# Fitting a minibinder to alpha-ribazole phosphatase

A tryptophan, with its broad aromatic face, marks the binding site on this alpha-ribazole phosphatase from Chitinophagaceae. Facing it is a three-helix minibinder of 66 residues.

Target sequence: MELYLVRHIKPDFPEGTNYGQTDVPLPADHHTLHEAIIRLLPTEYDAVYSSPLTRCKLLAQAITTRHITDKRLMELHFGDWEGRKWDDIPRDELDAWMADYINLAPPGGESLQQLVDRFAACIRDLQATQSQRIVIITHAGIIRSAMHLFNGIPLSQIMMEKVEYGGIYTFNLK

Starting binder sequence: MEVFDPDDIEFIRRLISRLARGGPAAREEVREIIAELKRELADSPDPDDARYTIRQLEFALNLLEI

Predicted structure:
Amino acid sequence: MELYLVRHIKPDFPEGTNYGQTDVPLPADHHTLHEAIIRLLPTEYDAVYSSPLTRCKLLAQAITTRHITDKRLMELHFGDWEGRKWDDIPRDELDAWMADYINLAPPGGESLQQLVDRFAACIRDLQATQSQRIVIITHAGIIRSAMHLFNGIPLSQIMMEKVEYGGIYTFNLK
Amino acid sequence: MEVFDPDDIEFIRRLISRLARGGPAAREEVREIIAELKRELADSPDPDDARYTIRQLEFALNLLEI
């Protein structure tokens, strides 16, 4: 099974602000960037899946009206930190989280392990469909989880992996 | 398992704060520092320490672009 994971384009949202699963908009001129991404994708595929968040779903809609949304493809839930500037997050909360963000969640959010687990469950369901080529429009956290699950990058290292806005990441599963 | 040494968390937090305040220009400066550290890695007297520094910078930079 071939997976084409696409990170959404850069959203229209203030620099230095945490947004996680908050449904932030795309720039008004996003159509040109979406057309460029689509030209780099395979022309033949069995399905298109997307995060339900607008910044992903708009690209999925531009590819096909028959796309399928799945909440398990959403970005890490940052809970109470969403909508706050990174500089305004309480120091004690941020420090505790950074010490063990694999197992600890931001207040009201989810841990990195929880994100990986929900993505793995989604992939098991996709493998059961026996589709050969799937396009997934998603977020950086999900693409990093794929690097862990499919390329063996340790969980302690995936947050250091750069994932470009509008980038296409290909994985081959047995 | 601890991802970062507790003594380094304050440095990373202060780096996140500076990058958030400094916008695209501050982030570009850190990318240039990472690139320089990577170019110097082969000649480094302590390449493991240099790699660890690079990873701290990469973490902070990537966190702001989630």

All structures and binding outcomes here are computed, and none has been measured. Each step makes two substitutions in the running best binder, initially the starting design.

## Step 1: Glu58Met and Leu64Glu

Both positions lie in the binder's third helix, where Glu58 rests against target Met160 and Leu64 against target Trp86. With Glu58Met and Leu64Glu, the binder is predicted to grip far worse, and both are dropped.

No reliable binding arrangement emerges. A carboxylate may be a poor replacement for leucine against an aromatic ring, although either substitution could be responsible.

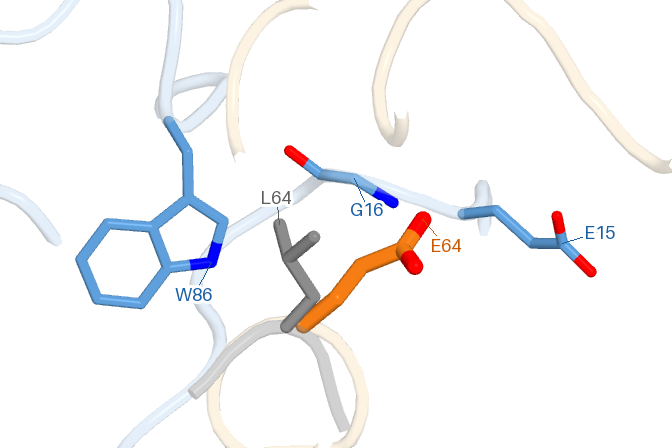
Leu64Glu near target Glu15, Gly16 and Trp86, with the old side chain gray, the new one orange and target residues blue. Throughout, dashed lines are the polar contacts of just the one model drawn; only those that persist from model to model count as bonds in the text.

## Step 2: Val3Ile and Pro24Glu

Val3, in the binder's opening loop, touches target Tyr101 and Ile102 and forms a backbone hydrogen bond with target Ala99. Pro24, in the second helix, has no lasting target contact. The pair Val3Ile and Pro24Glu outperforms the running best in the prediction and is carried forward.

Ile3 loses the hydrogen bond but extends its packing to target Ser156, while Glu24 makes no consistent contact. Farther away, binder Glu65 gains a salt bridge to target Arg7 and a backbone hydrogen bond to target Tyr19. The larger hydrophobic side chain may help, but its contribution is not isolated.

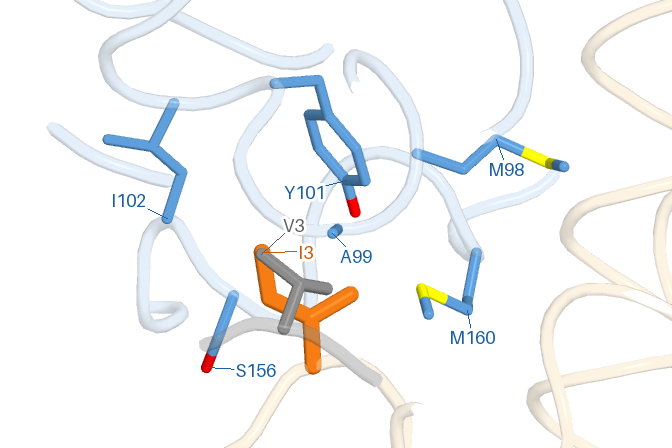
Val3Ile among target Ala99, Tyr101, Ile102 and Ser156.

## Step 3: Ala20Ile and Leu64Val

Ala20, in the binder's first helix, only grazes target Gly16, while Leu64 lies against target Trp86. For the binder carrying Ala20Ile and Leu64Val, predicted association is about on par with the running best, which stays unchanged.

Ile20 packs against both target residues, whereas the shorter Val64 scarcely reaches them. Binder Ile16 also loses contact with the tryptophan. Gains and losses on this patch may cancel.

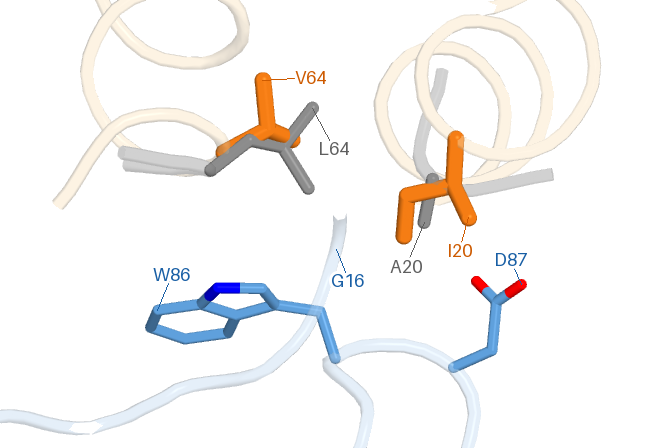
Ala20Ile and Leu64Val beside target Gly16, Trp86 and Asp87.

## Step 4: Ile12Val and Glu40Leu

Binder Ile12, in the first helix, contacts target Met98, while Glu40, in the second, has no regular partner on the target. With Ile12Val and Glu40Leu, the modelled grip is worse, and neither is kept.

Val12 still touches the methionine, and Leu40 stays out of the interface. Binder Glu65 loses the two bonds gained in step 2, but the local contacts do not explain why.

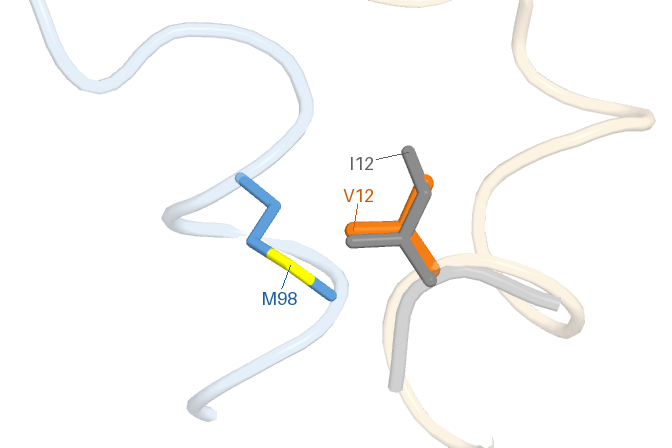
Ile12Val next to target Met98.

## Step 5: Ser17Ala and Ala20Ile

In the binder's first helix, Ser17 hydrogen-bonds to target Asp87 and Ala20 just brushes target Gly16. Together, Ser17Ala and Ala20Ile are predicted to outperform the running best, and both are adopted.

Ala17 gives up the hydrogen bond, while Ile20 spreads across target Gly16, Trp86 and Asp87. Binder Ile3 also recovers its backbone bond to target Ala99. Comparison with step 3 suggests that Ile20 pays off when Leu64 is retained, or that Ala17 itself helps.

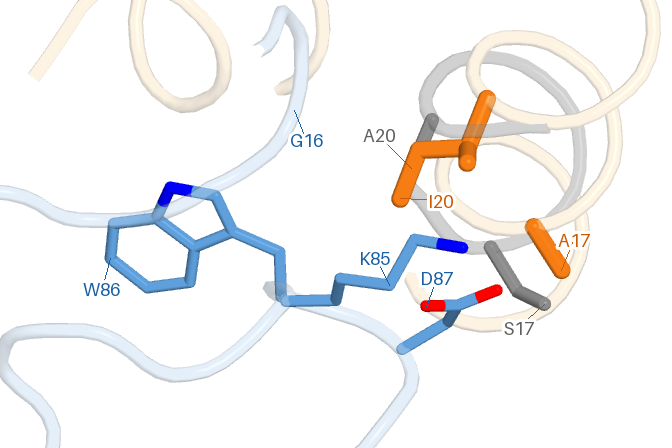
Ser17Ala and Ala20Ile near target Gly16, Lys85, Trp86 and Asp87.

## Step 6: Ile9Phe and Leu64Tyr

Ile9, in the binder's first helix, sits against target Asp95, Met98 and Ala99, and Leu64 against target Trp86. For the binder carrying Ile9Phe and Leu64Tyr, computed association is strongly disfavored, so the running best stands.

Tyr64 contacts target Gly16 and Trp86, but Phe9 finds no stable partner, and binder Ile3 loses its backbone bond. Two bulky rings may shift how the binder sits.

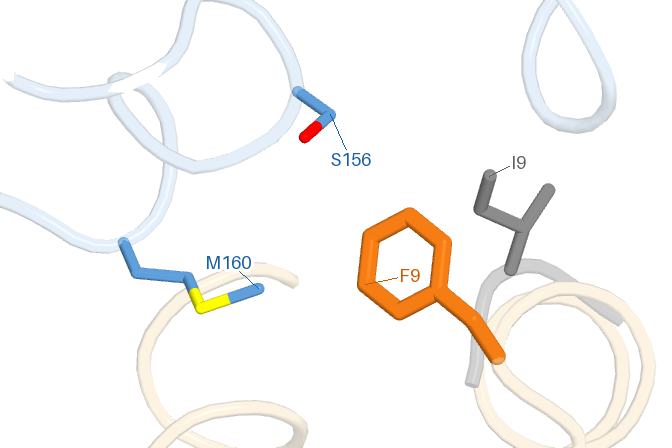
Ile9Phe with target Ser156 and Met160, the old binder laid onto the new pose.

## Step 7: Ile16Phe and Leu63Arg

Binder Ile16, in the first helix, touches target Trp86. Leu63, in the third, packs against target Trp86 and Trp97 and hydrogen-bonds to the former through its backbone. With Ile16Phe and Leu63Arg, the expected grip is far worse, and the pair is discarded.

The model cannot place this binder confidently. Burying a charge among the tryptophans is probably costly, and the phenylalanine may add crowding.

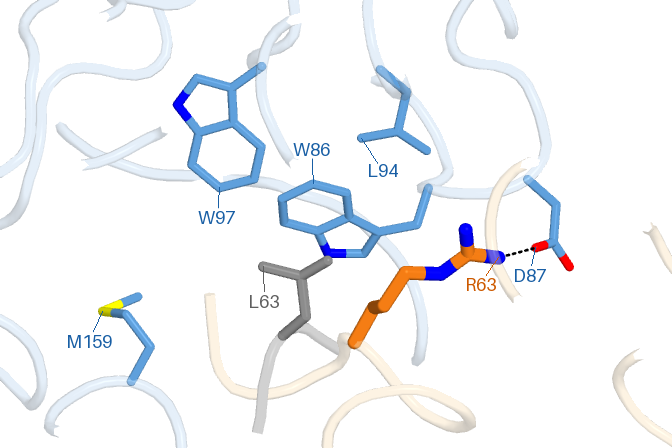
Leu63Arg among target Trp86, Leu94, Trp97 and Met159.

## Step 8: Ile9Tyr and Asn62Asp

Binder Ile9 contacts target Asp95, Met98 and Ala99. Asn62, in the third helix, touches target Arg144 and hydrogen-bonds to the backbone of target Met159, Met160 and Glu161. The pair Ile9Tyr and Asn62Asp underperforms the running best by a wide predicted margin and is not kept.

Tyr9 preserves the packing and adds a hydrogen bond to target Ala99. Asp62 gains a salt bridge to the arginine but loses all the bonds to the target backbone. Aspartate lacks asparagine's hydrogen-donating amide, and the new bridge may be poor compensation.

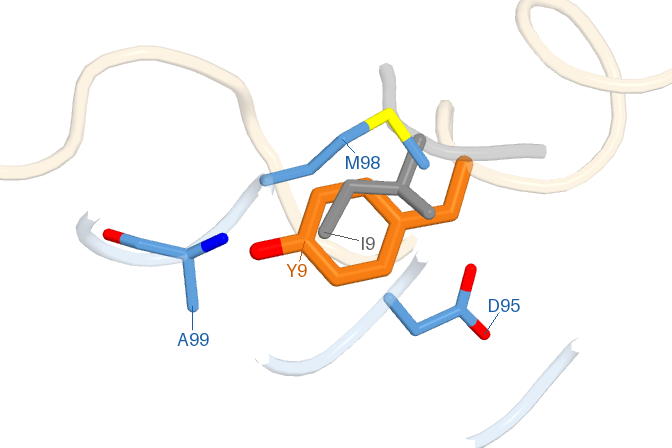
Ile9Tyr beside target Asp95, Met98 and Ala99.

## Step 9: Ile9Val and Leu63Phe

Binder Ile9 lies on the target helix bearing Met98, and Leu63 against target Trp86 and Trp97. For the binder carrying Ile9Val and Leu63Phe, predicted association falls far below the running best, which is retained.

Val9 keeps the same partners. Phe63 adds target Leu94 but loses the backbone bond to Trp86, while binder Ile12 and Ile16 lose their packing on target Met98 and Trp86, respectively. The larger ring may wedge the first helix away.

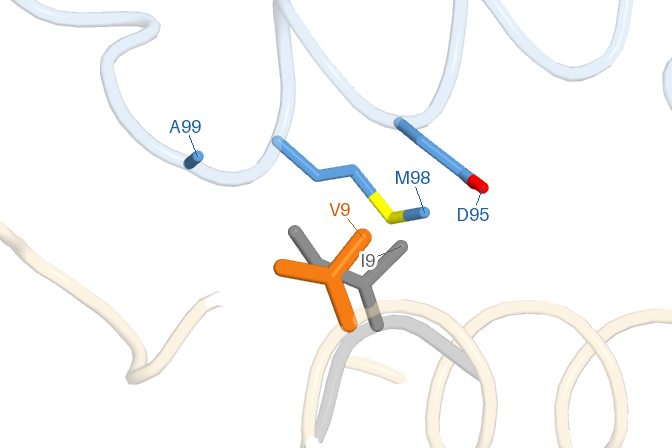
Ile9Val facing target Asp95, Met98 and Ala99.

## Step 10: Ile9Pro and Leu63Phe

The same binder residues change, Ile9 beside target Met98 and Leu63 beside the two target tryptophans. With Ile9Pro and Leu63Phe, the binder is predicted to grip far worse, and neither is retained.

No dependable pose appears. Proline may distort the first helix, and Phe63 falls under further suspicion because it is shared with step 9.

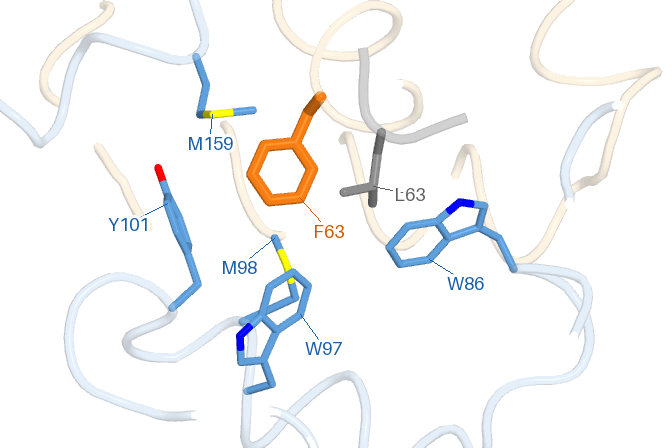
Leu63Phe among target Trp86, Trp97, Met98, Tyr101 and Met159.

## Step 11: Ile9Gln and Leu64Met

Binder Ile9 touches target Asp95, Met98 and Ala99, while Leu64 touches target Trp86. In the model, Ile9Gln with Leu64Met outperforms the running best and takes its place.

Gln9 keeps the aspartate and methionine contacts. Met64 packs against target Trp86 and Gly16 and forms a backbone hydrogen bond with the glycine. Binder Phe4 gains a backbone bond to target Met98 and packing on target Tyr101. Both new side chains are flexible and unbranched near the backbone, which may let the surfaces settle together, though neither can be credited alone.

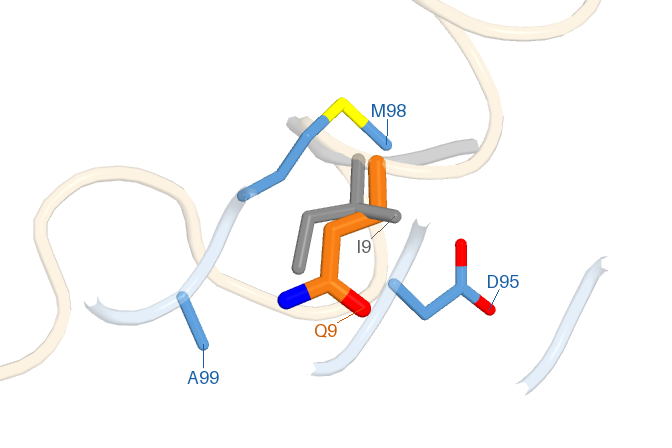
Ile9Gln alongside target Asp95, Met98 and Ala99.

## Step 12: Glu10Ala and Glu65Gln

Binder Glu10, in the first helix, has no persistent target contact. Glu65, ending the third helix, forms a salt bridge with target Arg7, bonds through its backbone to target Arg7 and Tyr19, and touches target Tyr165, with the like-charged target Glu15 nearby. For the binder carrying Glu10Ala and Glu65Gln, modelled association is heavily disfavored, and both are dropped.

The binder has no convincing placement. Glutamine keeps the shape of glutamate but removes its charge, so losing the salt bridge is a likely cause.

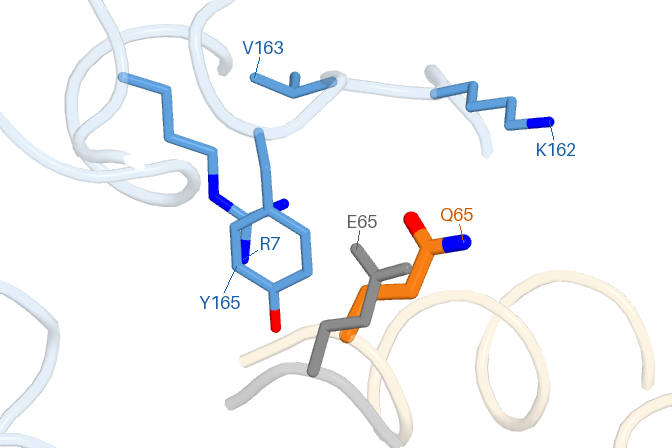
Glu65Gln near target Arg7, Lys162, Val163 and Tyr165.

## Step 13: Glu2Pro and Glu65Gln

Glu2, in the binder's opening loop, rests on target Ala99, and Glu65 pairs with target Arg7. With Glu2Pro and Glu65Gln, the computed grip is far worse, leaving the running best unchanged.

Again the pose is unresolved. The same result with two different partners points toward Glu65Gln, although proline could also disturb the loop.

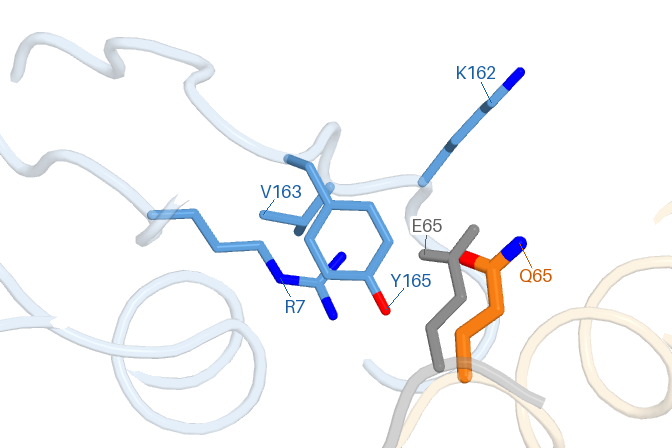
Glu65Gln with target Arg7 and Tyr165.

## Step 14: Phe4Tyr and Glu58Pro

Binder Phe4 packs against target Met98, Tyr101 and Met160, and Glu58 shares that last contact. The pair Phe4Tyr and Glu58Pro is predicted to underperform the running best badly and is set aside.

No trustworthy complex results. Proline may kink the third helix, and tyrosine's hydroxyl may fit poorly in a largely hydrophobic patch.

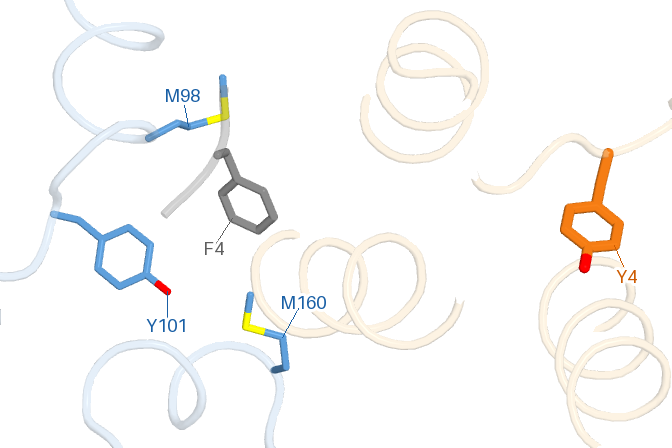
Phe4Tyr near target Met98, Tyr101 and Met160, with the variant laid onto the earlier design's pose.

## Step 15: Ile20Leu and Asn62Trp

Binder Ile20 covers target Gly16, Trp86 and Asp87, while Asn62 bonds to the target backbone from Met159 to Glu161. For the binder carrying Ile20Leu and Asn62Trp, expected association is far weaker, and neither is adopted.

The model finds no secure arrangement. Leucine is the milder change, so suspicion falls on tryptophan, which probably cannot fit the space or reproduce the amide's bonds.

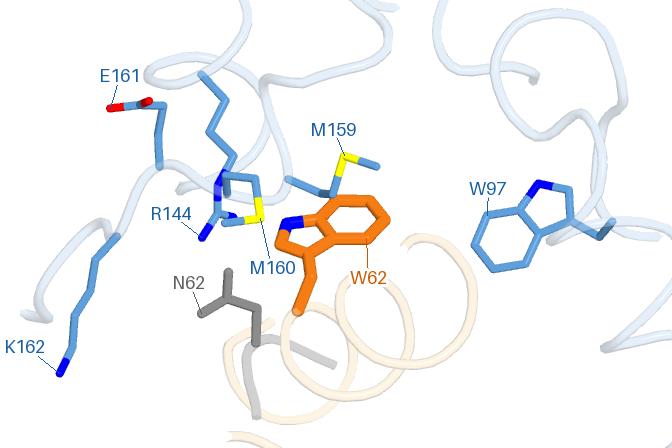
Asn62Trp among target Trp97, Arg144, Met159, Met160 and Glu161.

## Step 16: Ile16Val and Ala17Lys

Binder Ile16 contacts target Trp86 and Asp87, and Ala17 only skims that aspartate. With Ile16Val and Ala17Lys, the predicted grip is about the same, and the running best stays.

Val16 keeps both contacts. Lys17 forms no salt bridge despite the nearby negative charge, which may explain why it brings no evident gain.

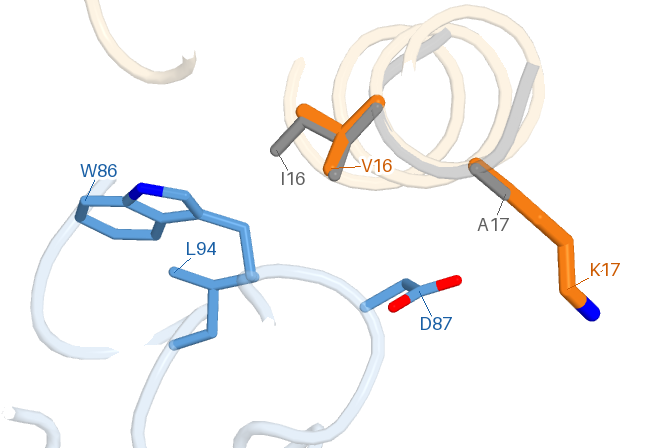
Ile16Val and Ala17Lys beside target Trp86, Asp87 and Leu94.

## What the target wants from a binder

The best design comes from step 11 and carries Val3Ile, Ile9Gln, Ser17Ala, Ala20Ile, Pro24Glu and Leu64Met. Its interface is modelled with confidence, and its predicted binding is far better than that of the starting design.

Final binder sequence: MEIFDPDDQEFIRRLIARLIRGGEAAREEVREIIAELKRELADSPDPDDARYTIRQLEFALNLMEI

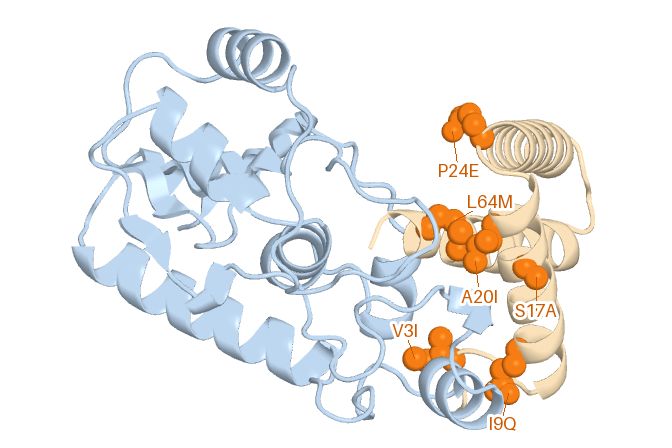
The final complex, with the target pale blue, the binder pale orange and side chains that differ from the start as orange spheres.

The predictions favor well-fitted hydrophobic side chains on two patches. Around target Trp86 and Trp97, these are binder Leu63, Met64, Ile20 and either isoleucine or valine at position 16. Around target Met98, Tyr101 and Met160, they are binder Ile3, Phe4, Ile12 and the untested Phe59, with flexible Gln9 alongside.

They also favor two polar anchors: the amide of binder Asn62 against the target backbone, and the negative charge of binder Glu65 against target Arg7. The salt bridges from binder Arg13 to target Asp95 and binder Arg27 to target Glu15 are present in the final model but untested.

Because substitutions come in pairs, the cautions are inferences. The predictions argue against aromatic rings at binder positions 9 and 63, charge at 63 or 64, proline within the contacting helices, and replacing either polar anchor.